The binder covers a patch of bacterial colicin made up of one face of a helix, the loop that follows it and a neighbouring strand. This surface mixes acidic side chains with methionines, a leucine and small polar residues. The binder, a 70-residue minibinder, lays its first two helices across it.

Target sequence: MKSIPHWLRIWIQSALIGEIYPSIRAIAVKFTDSKEFTLRYYLEKEPTDFDRESCSMVMTEILANTSSKEEIKKVKEECFFSDKLLRDIDVLDGLVFARREYEIEK

Starting binder: GRERAREAIKRFFTKLFEIIETEEDFEKAREGKWMFDYVLEKFDISLEEAKEDLKEEFPEKFPLVEEILQ

Predicted complex (target, then binder):
Amino acid sequence: MKSIPHWLRIWIQSALIGEIYPSIRAIAVKFTDSKEFTLRYYLEKEPTDFDRESCSMVMTEILANTSSKEEIKKVKEECFFSDKLLRDIDVLDGLVFARREYEIEK
Amino acid sequence: GRERAREAIKRFFTKLFEIIETEEDFEKAREGKWMFDYVLEKFDISLEEAKEDLKEEFPEKFPLVEEILQ
Repeated sequence: MKSIPHWLRIWIQSALIGEIYPSIRAIAVKFTDSKEFTLRYYLEKEPTDFDRESCSMVMTEILANTSSKEEIKKVKEECFFSDKLLRDIDVLDGLVFARREYEIEK
Repeated sequence: GRERAREAIKRFFTKLFEIIETEEDFEKAREGKWMFDYVLEKFDISLEEAKEDLKEEFPEKFPLVEEILQ
């Protein structure tokens, strides 16, 4: 998470309170030097409209924290089905959520 | 949903009103209009609906809202 500034980490964590549901396997983020923010959901099933709306709502909550010194200039939402082991997914700049998975424990 | 998104728009402008003190702050707020447009698109909210919500919530500051959204 070195490329994710502390203010953005706080905004992301605040926006996720109450927004995690069982089919979310992991949530990855990316924030570039050009201030482009990516929010990526890894889901256990093919994404539905509910999943896409949930991702958009979290993004909306993040954006609602605008300040004159802390800014995002562009956003991207990604919702993917993945059946890979969590250790094999692309974590971008880091995970902000990871579901506990039994295959990993075995 | 749409209702949470409409409330988030109100919070967005509440925060903008708290930080705008100078013309420089105002121009930065105008550069943030794309966030408003993003939410309208994602939740199928018309500009007219959003402006009605903002006028009801911020009647005295609504001229500033319109100026930011130009």

Every structure and every effect on binding described here comes from computation, not from experiment. Each mutant is made from the best design so far and compared with it.

## Mutant 1: A8F and Y38H

Binder A8, in helix 1, grazes target T60 and A64. Binder Y38, in helix 2, lies against target M59, L63, V75 and E77, hydrogen bonding to the last. Would A8F with Y38H count as affinity maturation?

Prediction: No, it erodes affinity.

F8 settles against target T60 and A64, but H38 keeps only the V75 contact and the E77 bond. Binder R4 also loses its salt bridge to target E61. Either substitution could be responsible.

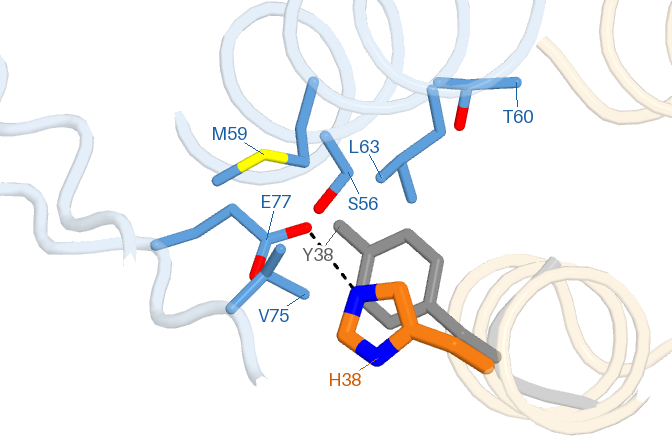
Y38H beside target M59, L63, V75 and E77, with the old side chain gray, the new one orange and target residues blue. These views use one predicted model apiece and draw its polar contacts as dashes; the text counts only contacts that most of the models share.

## Mutant 2: F43R

Binder F43, in helix 2, rests on target E53, S56 and M57. What does F43R do to binding strength?

Prediction: Binding strength decreases sharply.

Arginine forms a salt bridge with target E53 and still reaches M57, but leaves S56, while binder G1 loses its hydrogen bond to E53. A charge pair seems a poor substitute for the aromatic ring.

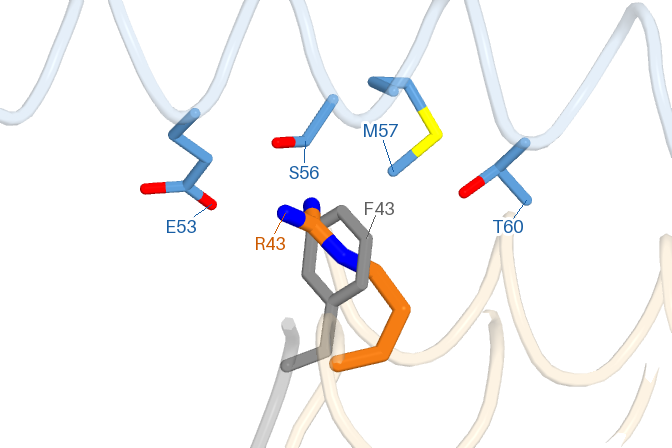
F43R with target E53, S56, M57 and T60.

## Mutant 3: F12H and I19V

In binder helix 1, F12 only brushes target L63 and A64, while I19 touches target S68. What is the verdict on F12H with I19V: tighter, looser or the same?

Prediction: Tighter. Both substitutions carry forward.

H12 sits against target A64 and hydrogen bonds to its backbone, whereas V19 has no lasting contact. The new bond, which phenylalanine cannot make, is a plausible cause, though the two effects are not separated.

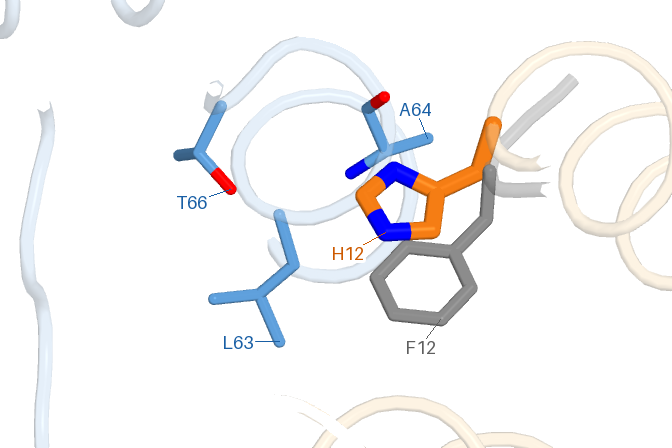
F12H with target L63, A64 and T66.

## Mutant 4: G1W and W34Q

Binder G1, at the chain's tip, bonds through its backbone to target E53. Binder W34, in helix 2, covers target L63 and I72 through V75 and bonds to the I72 backbone. Does G1W with W34Q bind more tightly or more loosely?

Prediction: Far more loosely.

W1 meets target F50, E53, S54 and M57, but Q34 offers only a hydrogen bond to the target K73 backbone. Losing the broad ring at position 34 probably hurts, although G1W may contribute.

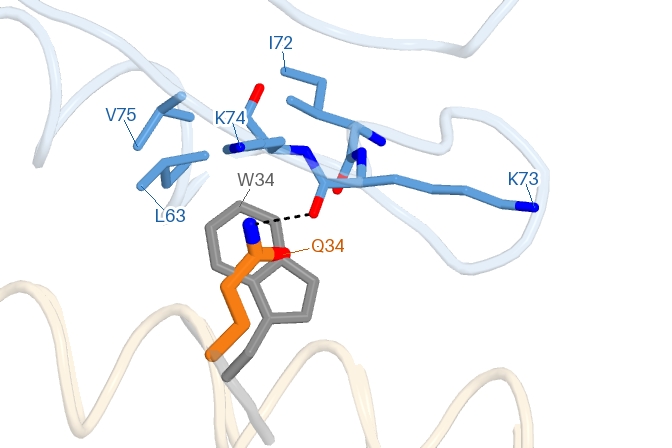
W34Q with target L63 and I72 through V75.

## Mutant 5: F43N

The binder's F43 ring still covers target E53, S56 and M57. How does F43N affect recognition of the target?

Prediction: Recognition suffers badly.

The small, polar asparagine hardly reaches target M57 and T60. Together with F43R, this suggests that the site needs a large nonpolar surface.

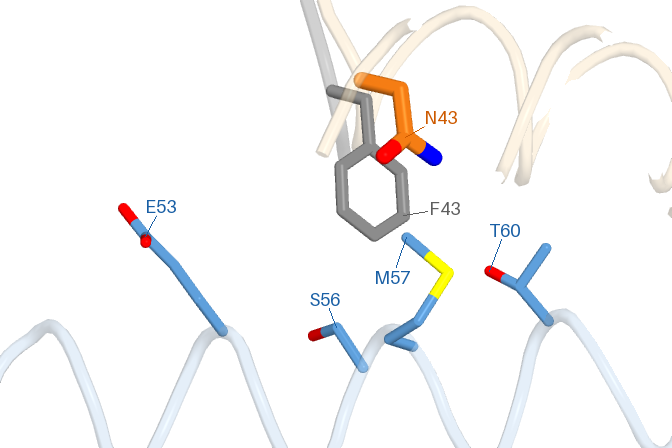
F43N with target E53, S56, M57 and T60.

## Mutant 6: V39L

Binder V39, in helix 2, sits against target T60. If V39L were built, would it beat the best design so far?

Prediction: Probably not; it would fall far short.

Leucine touches the same threonine, so the contacts do not explain the drop. It branches farther from the backbone than valine does, a shape that may fit poorly here.

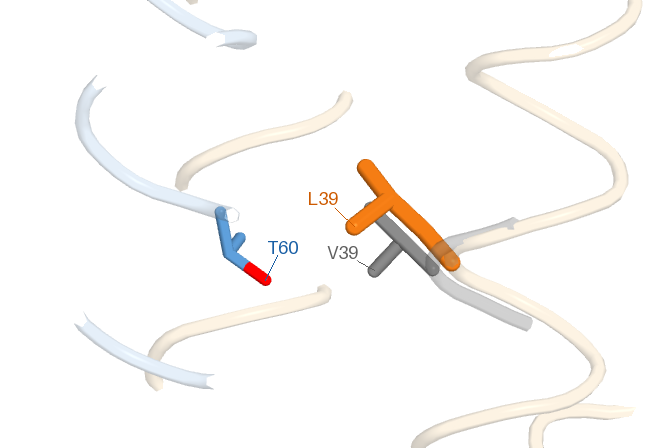
V39L against target T60.

## Mutant 7: H12Y and K28E

Binder H12 bonds to the target A64 backbone, and binder K28, in helix 2, touches target S68. Is H12Y with K28E an affinity-maturing change?

Prediction: No, affinity falls.

Y12 stays against target A64 without the hydrogen bond, while E28 gains one to target S68. The missing histidine bond may be the cost, but this pair cannot establish that.

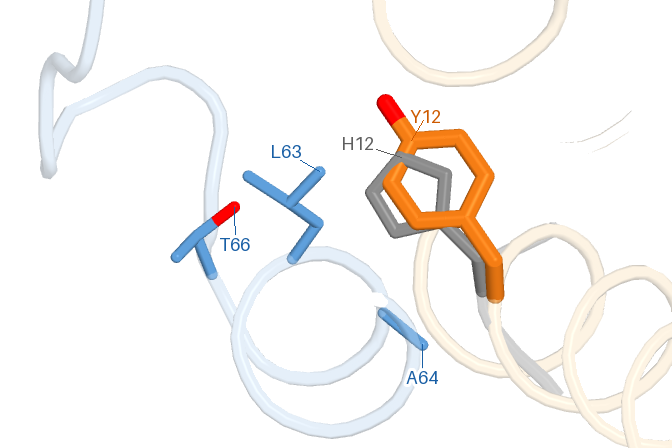
H12Y with target L63, A64 and T66.

## Mutant 8: H12F and M35S

Binder H12 holds the target A64 backbone, while binder M35, in helix 2, leans on target L63. What is the impact of H12F with M35S on binding strength?

Prediction: It decreases greatly.

The restored phenylalanine touches target A64 but cannot bond to it, and S35 still reaches target L63. Suspicion again falls on position 12, though serine also offers less nonpolar surface.

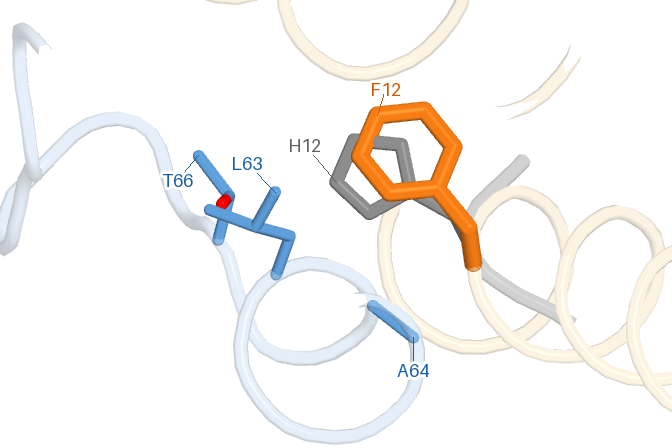
H12F with target L63, A64 and T66.

## Mutant 9: K42Y

Binder K42, in helix 2, forms a salt bridge with target E77. Is binding with K42Y tighter, looser or the same?

Prediction: Much looser.

The mutant cannot be placed reliably on the target, so its contacts are unknown. Tyrosine lacks the positive charge that pairs with the glutamate, which is a reasonable guess at the cause.

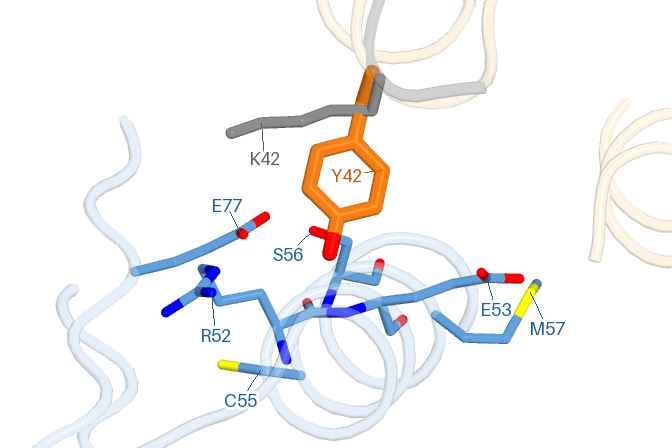
K42Y laid onto the earlier design's pose, near target E53, S56, M57 and E77.

## Mutant 10: R4K and M35S

Binder R4, in helix 1, forms salt bridges with target E19 and E61 and lies along M57. Binder M35 touches target L63. Does R4K with M35S bind more tightly or more loosely than the best design so far?

Prediction: Neither; it binds about as well, and is not kept.

K4 retains target E19 and M57 but lets go of E61, while S35 retains target L63. Barring compensation, both substitutions are tolerated, which points to H12F as the trouble in mutant 8.

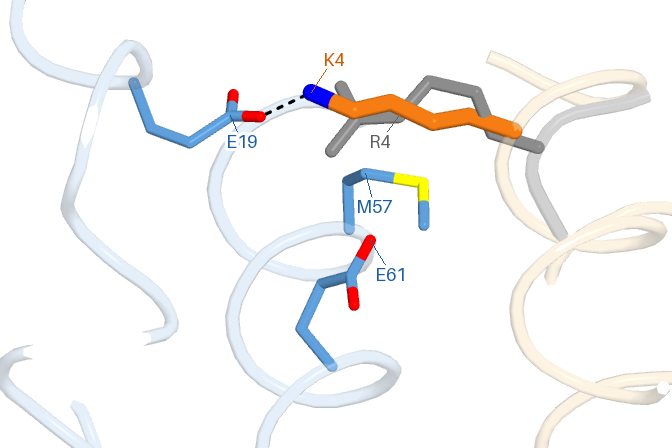
R4K with target E19, M57 and E61.

## Mutant 11: A8M

Binder A8 makes only glancing contact with target T60 and A64. What happens to recognition with A8M?

Prediction: It suffers severely.

Methionine reaches target M57, T60 and E61, so lost contact is not the explanation. Perhaps a small residue here lets the helices sit comfortably together, and a longer one crowds them.

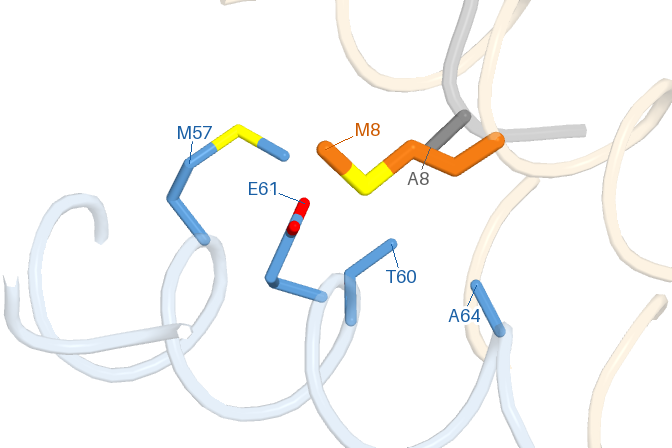
A8M with target M57, T60, E61 and A64.

## Mutant 12: D25E

Binder D25, in helix 2, skims target S68. Would a D25E mutant outdo the best design so far at binding?

Prediction: Probably not; it would fall short.

Glutamate carries the same charge on a longer arm and just grazes target K69. Such faint contacts leave the loss unexplained.

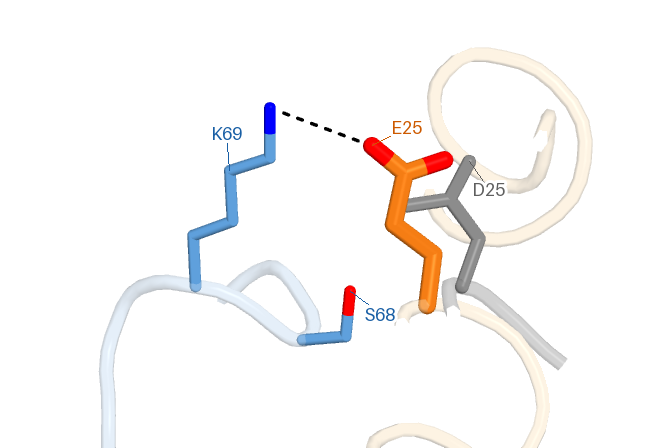
D25E near target S68 and K69.

## Mutant 13: G1L and R4H

Binder G1 hydrogen bonds to target E53, and binder R4 pairs with target E19 and E61. Would G1L with R4H mature affinity?

Prediction: No, it erodes affinity heavily.

L1 touches target E53 and M57 without the hydrogen bond, and H4 keeps target M57 but neither salt bridge. Mostly neutral histidine probably suits these glutamates less than lysine does, though G1L may share the blame.

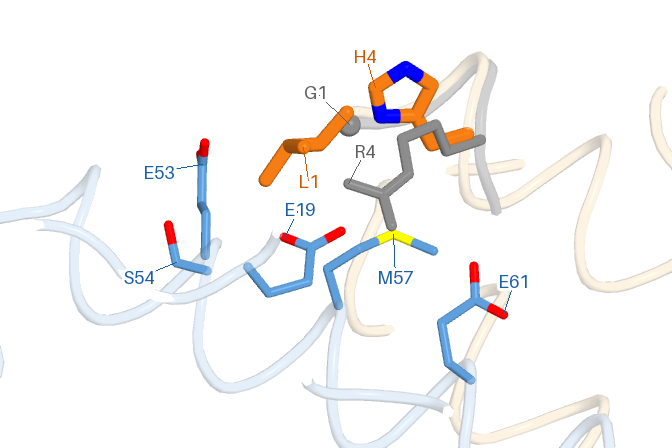
R4H and G1L with target E19, E53, M57 and E61.

## Mutant 14: K15N

Binder K15, in helix 1, rests against target N65. How does K15N change binding strength?

Prediction: Binding strength increases, and K15N carries forward.

Asparagine hydrogen bonds to the backbone of target A64 and N65. Nearby, binder R11 gains a bond to the target E61 backbone, and binder L16 and V19 meet target S67 and K69, respectively. A short amide seems well matched to the backbone groups exposed where the target helix ends.

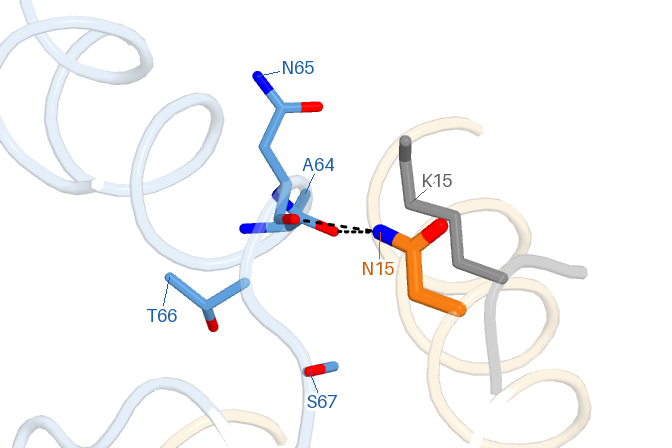
K15N with target A64, N65, T66 and S67.

## Mutant 15: H12Y

Binder H12 now bonds to the backbone of target L63 and T66 while touching A64. What is the verdict on H12Y alone: tighter, looser or the same?

Prediction: Far looser.

Tyrosine keeps only the target A64 contact, and binder R11 and N15 lose their bonds to the backbone of target E61 and N65. With the substitution isolated, histidine appears to support a hydrogen bond network that the longer tyrosine cannot.

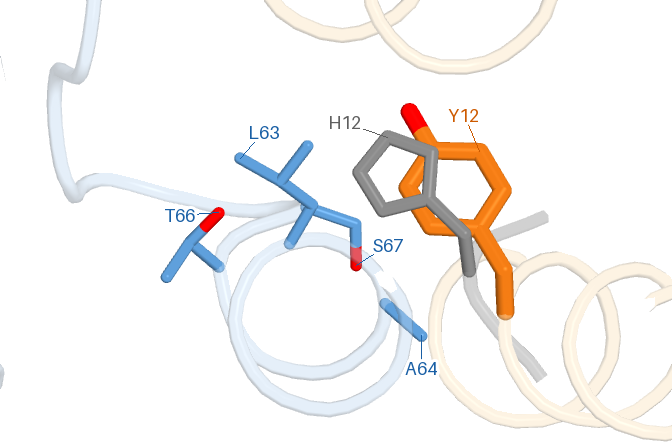
H12Y with target L63, A64, T66 and S67.

## Mutant 16: R4I and A29E

Binder R4 bridges target E19 and E61, while binder A29, in helix 2, scarcely meets target S68. Does R4I with A29E hold the target more tightly or more loosely?

Prediction: Much more loosely.

E29 touches target S67 and hydrogen bonds to S68, but I4 keeps only target M57. The result fits a need for positive charge at position 4, although A29E cannot be cleared.

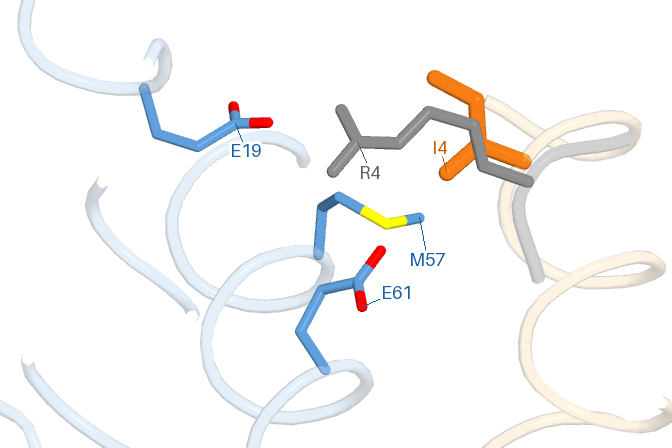
R4I with target E19, M57 and E61.

## Mutant 17: L16V and K28E

Binder L16, in helix 1, lies against target S67 and S68, and binder K28 now only brushes target S68 and E71. How well is the target recognised with L16V and K28E?

Prediction: Recognition improves. Both substitutions carry forward.

V16 keeps target S67, and E28 forms a salt bridge with target K69. Binder H12 and N15 gain contact with the target loop, and binder E31 no longer sits near the like-charged target E71. Better charge pairing and a closer fit may both help. K28E also appears in mutant 7, where H12Y now looks the likelier culprit.

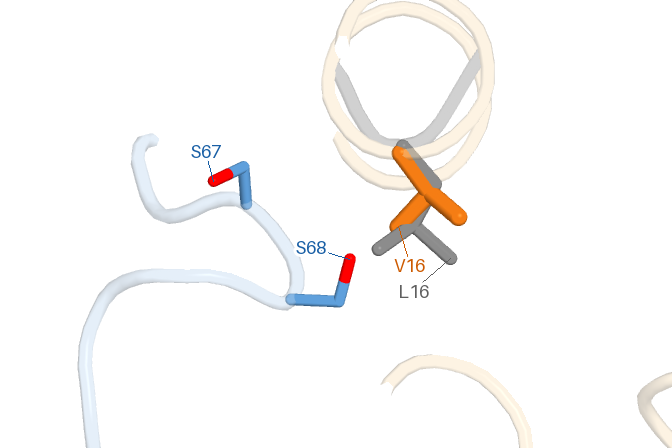
L16V with target S67 and S68.

## Mutant 18: V39I and F62W

Binder V39 touches target T60, while binder F62, in helix 4, has no stable target contact. If V39I with F62W were built, would it beat the best design so far?

Prediction: Probably not; they would be about even. Neither substitution is kept.

I39 still meets target T60, and W62 stays off the interface. Isoleucine, like valine and unlike leucine, branches right beside the backbone, which supports the idea that shape matters at position 39.

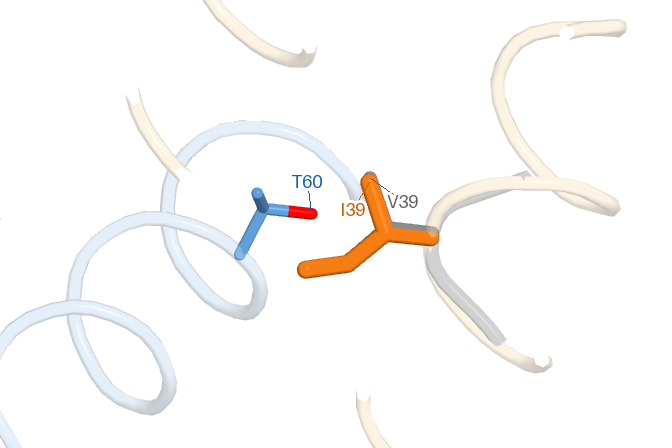
V39I against target T60.

## Mutant 19: M35I

Binder M35 leans on target L63. Does M35I qualify as affinity maturation?

Prediction: No, affinity stays flat, and methionine remains.

Isoleucine keeps that contact, although binder H12 and N15 lose some of theirs with target S67 and T66. Since serine also reaches the leucine, position 35 appears fairly permissive.

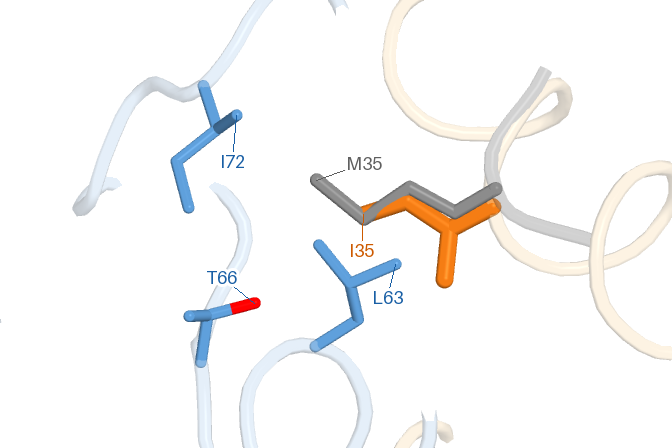
M35I with target L63, T66 and I72.

## The final design

The best design overall is mutant 17, which carries F12H, K15N, L16V, I19V and K28E. It is predicted to bind far better than the starting binder, and its interface is modelled with confidence.

Final binder: GRERAREAIKRHFTNVFEVIETEEDFEEAREGKWMFDYVLEKFDISLEEAKEDLKEEFPEKFPLVEEILQ

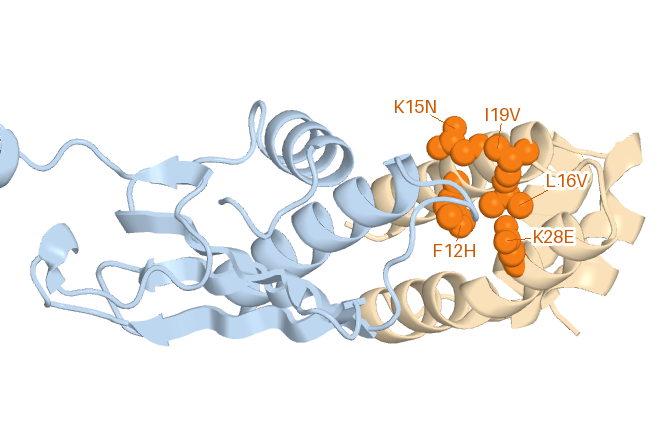
The final complex, with the target pale blue, the binder pale orange and side chains that differ from the start as orange spheres.

## What this target wants

Where the target helix runs into its loop, the predictions favor compact polar side chains that hydrogen bond to backbone. Binder H12 engages target L63 and T66, and binder N15 engages target A64, N65 and T66. Single substitutions support both choices. Farther along, binder V16 and V19 rest on the loop, and binder D25 and E28 pair with target K69, though the valines and E28 each arrive alongside another substitution.

Over the target helix and strand, the predictions favor keeping the binder's aromatic W34, Y38 and F43, with the cleanest evidence for F43. They also favor positive charges facing the target's glutamates: arginine or lysine at binder position 4 for target E19, and binder K42 for target E77. Binder R11 pairs with target E61 but is never varied.

The predictions argue against bulk at binder position 8, leucine rather than valine or isoleucine at 39, a longer acid at 25, and phenylalanine or tyrosine at 12. Position 35 allows more freedom. Extra contact alone does not improve predicted binding, which seems to depend on matching each site's shape, charge and hydrogen bonding.